The target is a cupin-like domain-containing protein from Neoptera.

Target sequence: SIDGPLVLQNITRSDFAPFAYSSQPIIIKNAVAHWPALKLLNYSYLKDLYEKVPGAMDEDCQFLHFRSADIKSLKDFFSMPKSRVEMKDGSDLTWYVGWSNCHPVVLEELRKLYPRPHFLPEDAEMPNTDYIFLGFEQGAFMHLDYIPRLMWQAQLQGNKTWVLAPTPECDSVCHTFSFYVEPGDAVLVDTRMWYHGTSIPKGQFALTIQSEYG

Starting nanobody, numbered sequentially along the chain: QVQLVESGGGSVQAGGSLRLSCAASGQTDNIWIMGWFRQAPGKEREGVAALDTDNGNTYYADSVKGRFTVSLDNAKNTVYLQMNSLKPEDTALYYCAAIGGPLREPLVQRFYLYWGQGTQVTVSA

Modelled complex:
Amino acid sequence: SIDGPLVLQNITRSDFAPFAYSSQPIIIKNAVAHWPALKLLNYSYLKDLYEKVPGAMDEDCQFLHFRSADIKSLKDFFSMPKSRVEMKDGSDLTWYVGWSNCHPVVLEELRKLYPRPHFLPEDAEMPNTDYIFLGFEQGAFMHLDYIPRLMWQAQLQGNKTWVLAPTPECDSVCHTFSFYVEPGDAVLVDTRMWYHGTSIPKGQFALTIQSEYG
Amino acid sequence: QVQLVESGGGSVQAGGSLRLSCAASGQTDNIWIMGWFRQAPGKEREGVAALDTDNGNTYYADSVKGRFTVSLDNAKNTVYLQMNSLKPEDTALYYCAAIGGPLREPLVQRFYLYWGQGTQVTVSA
Repeated sequence: SIDGPLVLQNITRSDFAPFAYSSQPIIIKNAVAHWPALKLLNYSYLKDLYEKVPGAMDEDCQFLHFRSADIKSLKDFFSMPKSRVEMKDGSDLTWYVGWSNCHPVVLEELRKLYPRPHFLPEDAEMPNTDYIFLGFEQGAFMHLDYIPRLMWQAQLQGNKTWVLAPTPECDSVCHTFSFYVEPGDAVLVDTRMWYHGTSIPKGQFALTIQSEYG
Repeated sequence: QVQLVESGGGSVQAGGSLRLSCAASGQTDNIWIMGWFRQAPGKEREGVAALDTDNGNTYYADSVKGRFTVSLDNAKNTVYLQMNSLKPEDTALYYCAAIGGPLREPLVQRFYLYWGQGTQVTVSA
């Protein structure tokens, strides 16, 4: 019966090895609390980086404007006035976006702030593409991912609630459940096998980094 | 946590109307979608109607389109299901459900986390 994530903390690579490819939902508490990204990564940092690297904003990797129909590209996103970014413009319209890094120079710079997670198996491959998600209140719609690998997501700022629902193959033993993540936590979910969606507490900002491994 | 309490069920003759209510309490600030589901005797539970509390969008099963209307009273954290032109095949136990995140398919029951106990609707020929 699966009705919640496996919760771990203070683990080494060898401690994680039995779980690395189990496909069960996992939270590793404070797994990445030491990363520079927790203090340094924010909207302004991202804007400055994308603006200074030639061609970084012009490449259409994959931009996700969940319920934010007015923000459809990195160019739109990084052109927002400060009042909209901070949700201090009087609008009730929250925003939540995500995208993948297409530019190798941007990826390299970002990974100085969030190095390879220490708990991943030594021979696990990571692609040359990472995802960034940030915003207010709303999150990702319930969905399955079409990706070849397992994923991890690091909570860097703010809190996030995940809802996982099973695919039909597990209906008899799996249940829909939610869990809460805090800055420094890492989330591991087989997003090909679990429908998943997220939300951010009302009035709060959250920022996460995601990549695959396998 | 979120608690949901349905009311307004009862018996009515075909062609009649009923209005169901679902009151939400607890951490209601985290509710994004509220939905109505129903289960007739011997059948699987099915989605009837849903409302996105953030943007006001509504969703209906084909079998109830044009007859049922879902609405929200934000001040009371209550969603309503107005059921008009009722048919005997609308007879079922009606459930209110809720989830704290956005859904692309709001009539799919597996995505809902919070559920009420249900209220019976009986439509006689």

All structures and outcomes here are computed, and none has been measured in an experiment.

## Trial 1: W32 and R104

The binder's W32 rests against target R67, E137 and Q138, and its R104 against target F141. What do W32→K and R104→I do together?

Prediction: Computed binding drops sharply, and no reliable pose emerges. Lysine may be repelled by target R67, but either swap could be responsible.

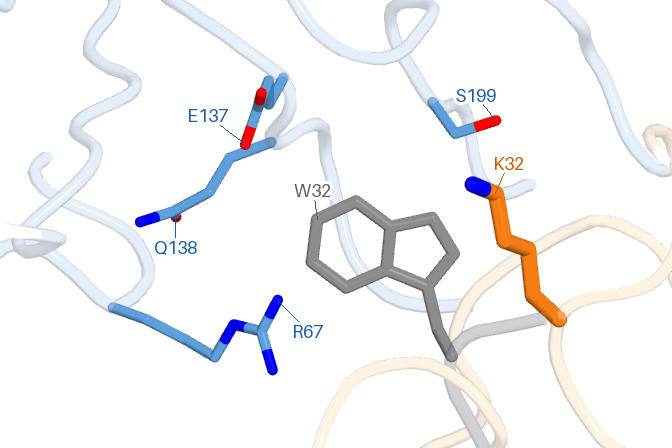
W32→K, with the old side chain gray, the new one orange, and target R67, E137, Q138 and S199 blue. These views use one predicted model apiece and draw its polar contacts as dashes; some don't hold up in repeat predictions, and the text doesn't count them.

## Trial 2: L103

In the binder's CDR3 loop, L103 leans on target M142. What if L103→G removes the side chain?

Prediction: A large predicted loss, with no dependable pose. Glycine probably gives up a hydrophobic contact and loosens the loop.

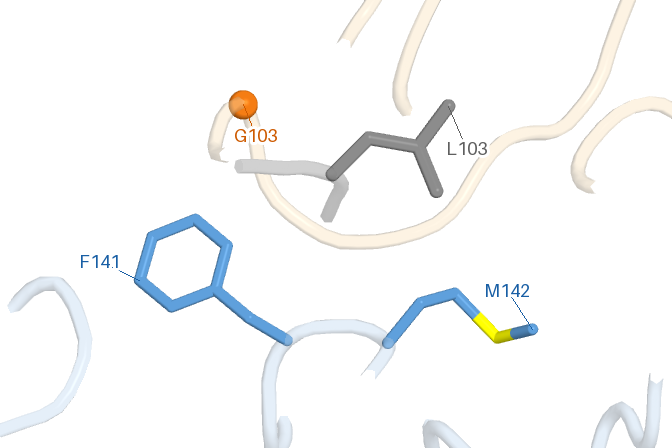
L103→G laid onto the earlier pose, beside target F141 and M142.

## Trial 3: F111

The binder's F111 sits against target M142, A165 and Y195. How does the smaller side chain of F111→V fare?

Prediction: It comes out far behind, and the binder's placement is uncertain. Valine may be too short to cover this hydrophobic patch as fully.

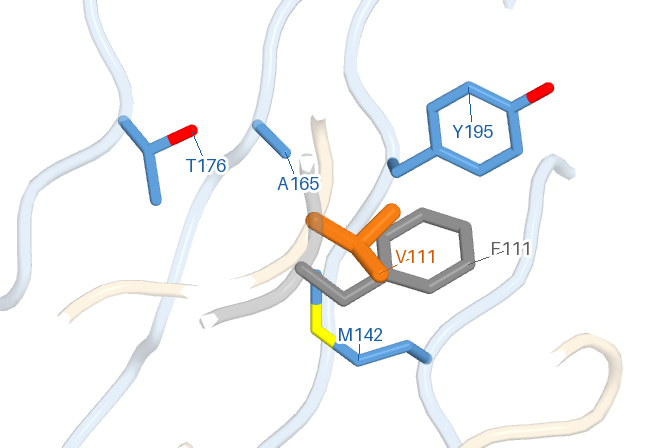
F111→V with target M142, A165 and Y195.

## Trial 4: L103

What happens when L103→F offers target M142 an aromatic ring in place of leucine?

Prediction: The swap is predicted to weaken binding greatly. There is no trustworthy pose to inspect, but with glycine also losing, the site seems to prefer leucine's size and shape.

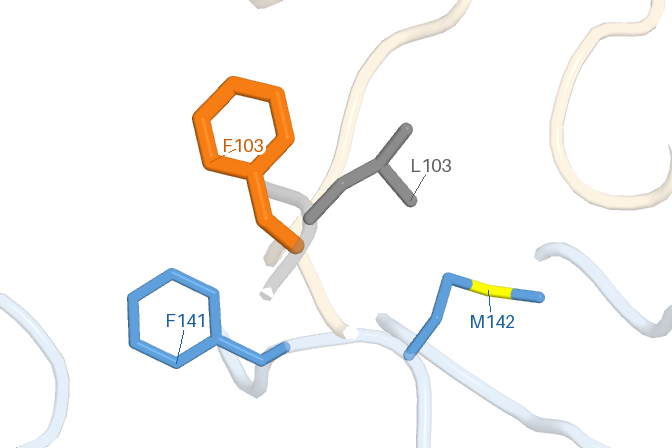
L103→F laid onto the earlier pose, near target F141 and M142.

## Trial 5: I99

The binder's I99 touches target V163. What does a positive charge, I99→K, do here?

Prediction: Computed binding falls steeply, leaving no clear pose. A likely reason is that nonpolar V163 cannot compensate a charge for the water it sheds.

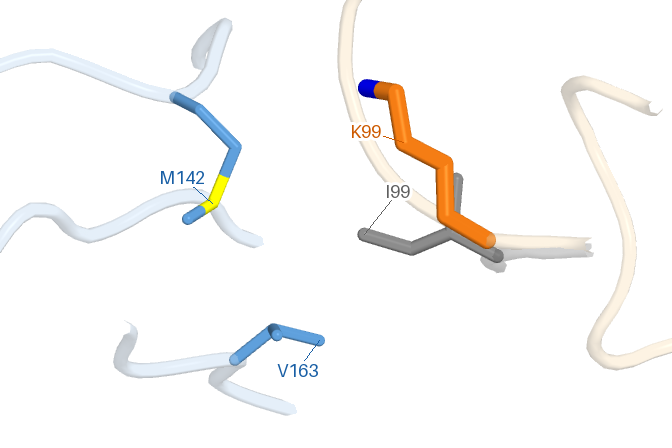
I99→K laid onto the earlier pose, with target M142 and V163.

## Trial 6: G101

The binder's G101 only grazes target S199. What comes of adding a side chain with G101→V?

Prediction: A large predicted gain, making this the current lead. V101 settles against target V163, G197 and T198. It probably fills empty space over these strands, and its branched side chain may also steady the loop.

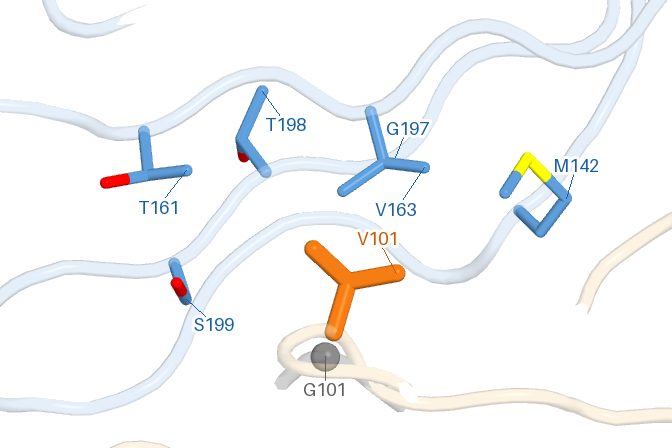
G101→V among target V163, G197, T198 and S199.

## Trial 7: F111

With V101 in place, the binder's F111 still meets target M142, A165 and Y195. How does F111→V fare in this setting?

Prediction: It comes out behind the current lead. Valine reaches the same residues, and binder V101 picks up target M142. Presumably the ring buries more surface against those partners.

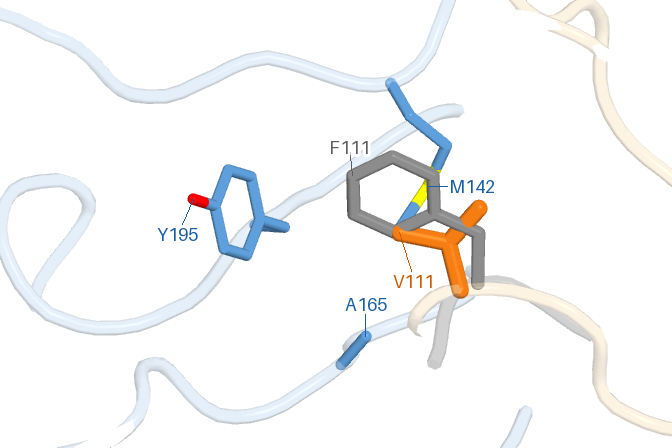
F111→V facing target M142, A165 and Y195.

## Trial 8: L103

The current lead's L103 also lies on target M142. What does L103→F do now?

Prediction: Computed binding goes far down. F103 still touches M142, as binder V101 now does, so the contacts alone don't explain the loss. The rigid ring may simply fit less well.

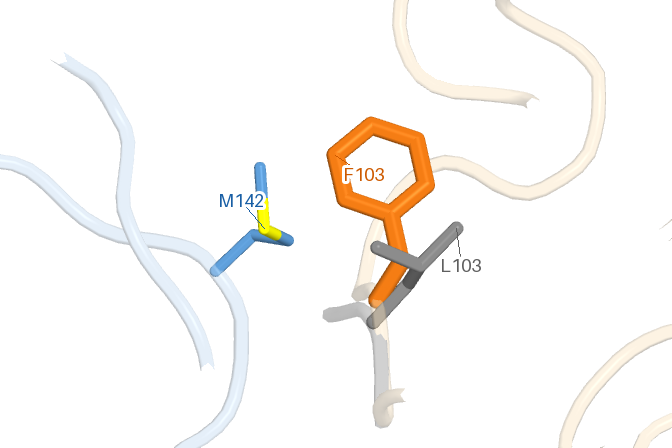
L103→F next to target M142.

## Trial 9: V101 and R104

The binder's V101 covers target V163, G197 and T198, while its R104 lies along target F141. What follows from V101→G with the charge reversal R104→D?

Prediction: The pair is predicted to be harmful. D104 stays on F141, but G101 merely brushes target S199. The binder also loses D54's salt bridge to target R67, P102's backbone hydrogen bond with target M142, and R110's contact with target P168. Removing valine could account for the decline, so the effect of D104 is unclear.

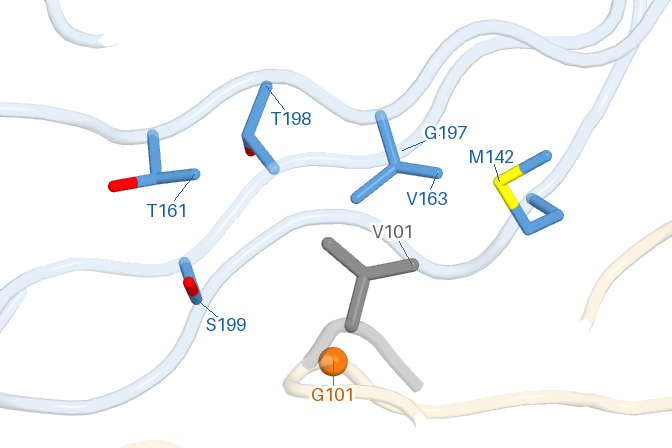
V101→G with target V163, G197, T198 and S199.

## Trial 10: V101 and L103

Suppose V101→G, over the target's strands, is paired with L103→N, which puts a polar amide where leucine meets target M142. What then?

Prediction: The variant lands far behind, without a credible pose. Stripping hydrophobic side chains from both positions is the probable cause, though their shares can't be separated.

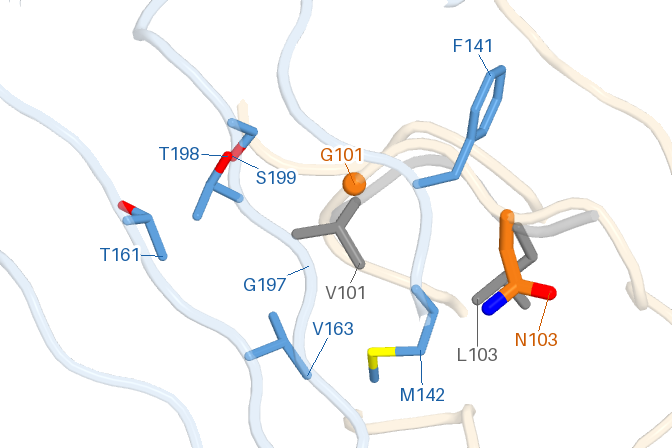
V101→G and L103→N near target F141, M142 and V163.

## Trial 11: V101 and R110

The binder's R110 touches target P168, forms a salt bridge with D171 and makes a backbone hydrogen bond to T176. What if R110→V accompanies V101→F, which enlarges the side chain on target V163?

Prediction: A heavy predicted loss, and the pose is unresolved. Valine cannot form the salt bridge, and phenylalanine may crowd the strands. Either could be enough.

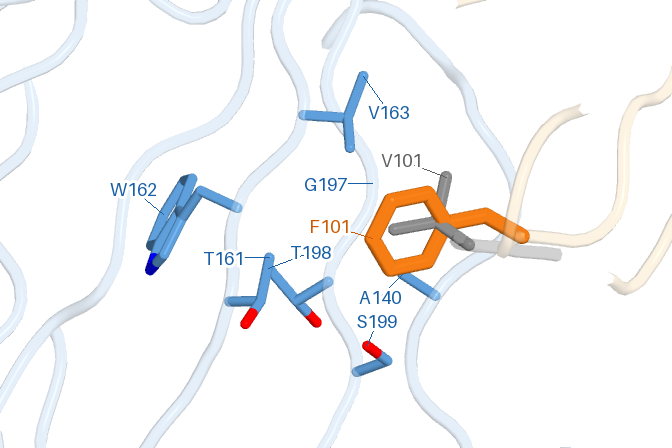
V101→F beside target V163, G197 and T198.

## Trial 12: N30 and V101

The binder's N30 skims target K202, and its V101 sits on target V163, G197 and T198. How do the charged swaps N30→K and V101→D play out?

Prediction: They are predicted to weaken binding severely. The pose shifts, with K30 just reaching target I200, and D101 meeting target F141 and M142 and hydrogen bonding to the latter's backbone. Some contacts appear elsewhere, but binder I99 leaves target V163 and binder D52 loses its salt bridge to target R67. Aspartate plausibly suits valine's hydrophobic site poorly, though K30 may contribute.

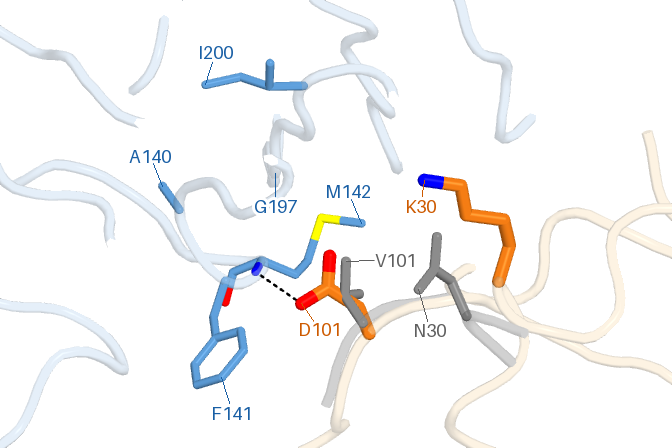
V101→D and N30→K, with the old binder laid onto the new pose, near target F141, M142 and I200.

## Trial 13: P106 and F111

The binder's P106 has no lasting target contact, while its F111 meets target M142, A165 and Y195. What does P106→T do alongside F111→V?

Prediction: Computed binding goes down. T106 finds no steady partner and V111 keeps only M142, although binder P102 gains target A140. This fits the earlier losses with V111 and leaves threonine's role open.

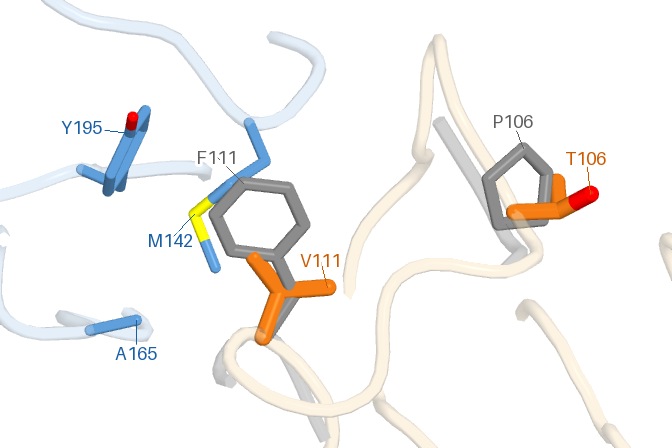
F111→V and P106→T, with target M142, A165 and Y195.

## Trial 14: N30 and P102

The binder's P102 rests on target R67 and F141 and shares a backbone hydrogen bond with M142. Its N30 hardly reaches target K202. What about N30→S with P102→W?

Prediction: Computed binding goes up, and both swaps join the current lead. W102 keeps proline's contacts, adds target F66 and A140, and hydrogen bonds to the backbone of G139. S30 has no steady partner. Tryptophan's broad ring is a plausible explanation, but neither swap is tested alone.

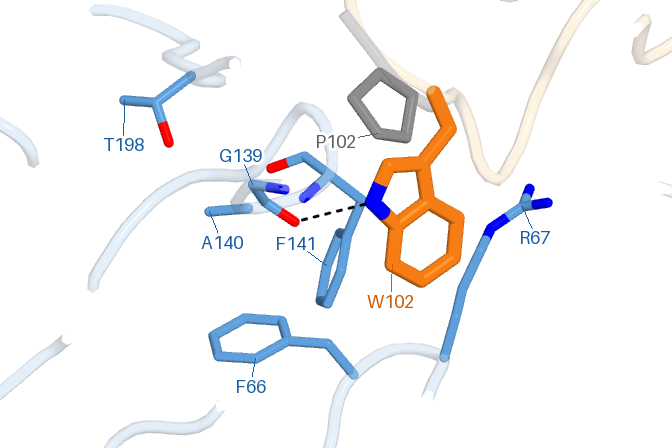
P102→W among target F66, R67, G139, A140 and F141.

## Trial 15: R110 and F111

The binder's R110 now lies against target P168 and Y195, with hydrogen bonds to P166 and T176. Its neighbor F111 covers target M142, A165 and Y195. How do R110→H and F111→N fare?

Prediction: They come out far behind, with no convincing pose. Histidine lacks arginine's reach and asparagine lacks phenylalanine's hydrophobic face, which may undo this patch.

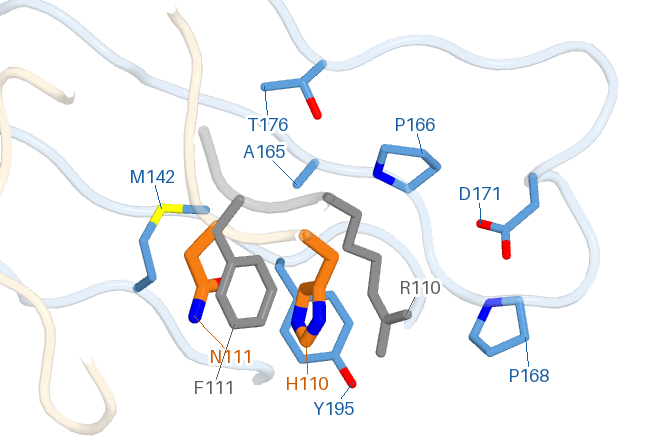
R110→H and F111→N with target M142, P166, P168 and Y195.

## Trial 16: G100 and Y112

The binder's G100 hydrogen bonds through its backbone to target S199, and its Y112 lightly touches target T176. What is the effect of G100→N with Y112→Q?

Prediction: The pair is predicted to be very harmful. No reliable pose results, and the sparse original contacts don't reveal why. The loop's shape may be disturbed.

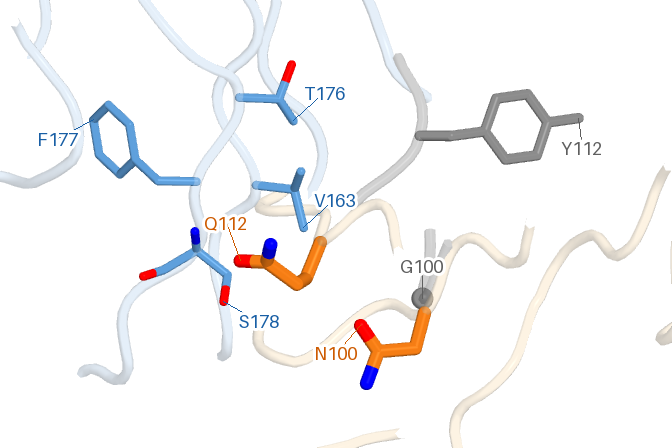
Y112→Q and G100→N laid onto the earlier pose, near target V163, T176, F177 and S178.

## Trial 17: L103 and R110

The binder's L103 contacts target M142, and its R110 spans target P166, P168, T176 and Y195. Where do L103→F and R110→L take the design?

Prediction: To a large predicted loss. F103 stays on M142, and L110 still reaches P166, T176 and Y195, but binder W102 loses target F66, G139 and A140. Since L103→F is costly alone, L110 cannot be assigned the blame.

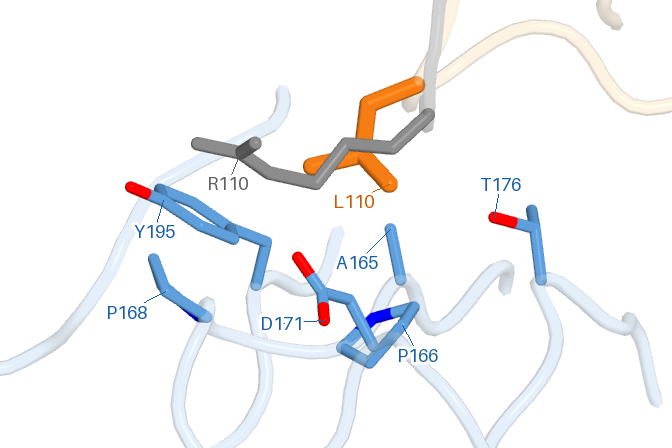
R110→L beside target P166, P168, T176 and Y195.

## Trial 18: W32, I33 and G100

The binder's W32 leans on target R67 and Q138, its I33 has no steady contact, and its G100 hydrogen bonds to target S199. What do W32→E, I33→F and G100→V do together?

Prediction: They are predicted to strengthen binding, and all three enter the current lead. E32 only grazes R67, F33 has no stable partner, and V100 brushes target T161, V163 and S199. Binder V101 gains target M142 and binder L113 gains target S178. Meanwhile, binder D29 leaves target K202, and binder D52 and D54 lose their salt bridges to R67. Closer CDR3 packing may outweigh those losses, but the contacts don't settle it or single out a swap.

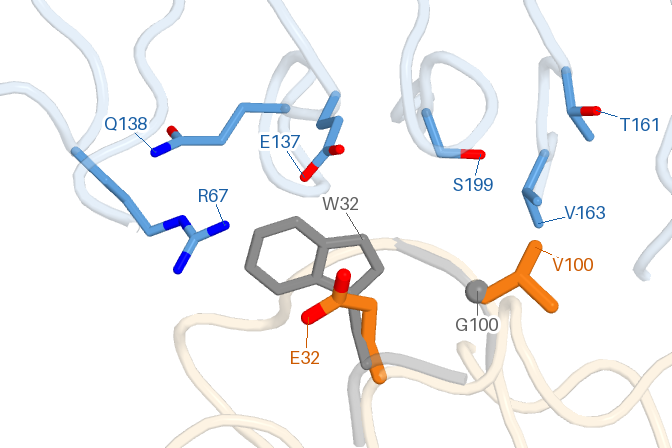
W32→E and G100→V with target R67, Q138, T161, V163 and S199.

## What this target wants

The best design overall carries N30→S, W32→E, I33→F, G100→V, G101→V and P102→W. It comes out far ahead of the start in the prediction, with a confidently modelled interface.

Final sequence: QVQLVESGGGSVQAGGSLRLSCAASGQTDSIEFMGWFRQAPGKEREGVAALDTDNGNTYYADSVKGRFTVSLDNAKNTVYLQMNSLKPEDTALYYCAAIVVWLREPLVQRFYLYWGQGTQVTVSA

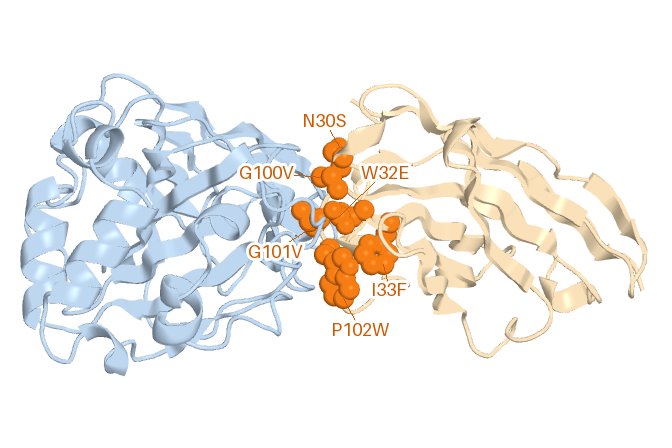
The final complex, with the target pale blue, the binder pale orange and side chains that differ from the start as orange spheres.

The predictions favor a CDR3 that lays well-sized hydrophobic side chains around target F141, M142, V163 and Y195. The clearest case is valine at binder position 101, over the target's strands. Isoleucine suits position 99, leucine 103 and phenylalanine 111. Tryptophan at 102, against target R67 and F141, also looks favorable, though it arrives with another swap.

Around this core, binder R104 rests on target F141, and binder L113 on target T176, F177 and S178. Binder R110 uses its length and charge to reach target P166 and D171, although its replacements are only tested in pairs. The salt bridges to target R67 appear dispensable in the final design.

The predictions argue against lysine at binder position 99, glycine or phenylalanine at 103, and shrinking 111. At 101 they disfavor glycine and, less certainly, a charge or a bulky ring. Hydrophobic character helps in these models when the side chain also fits the space.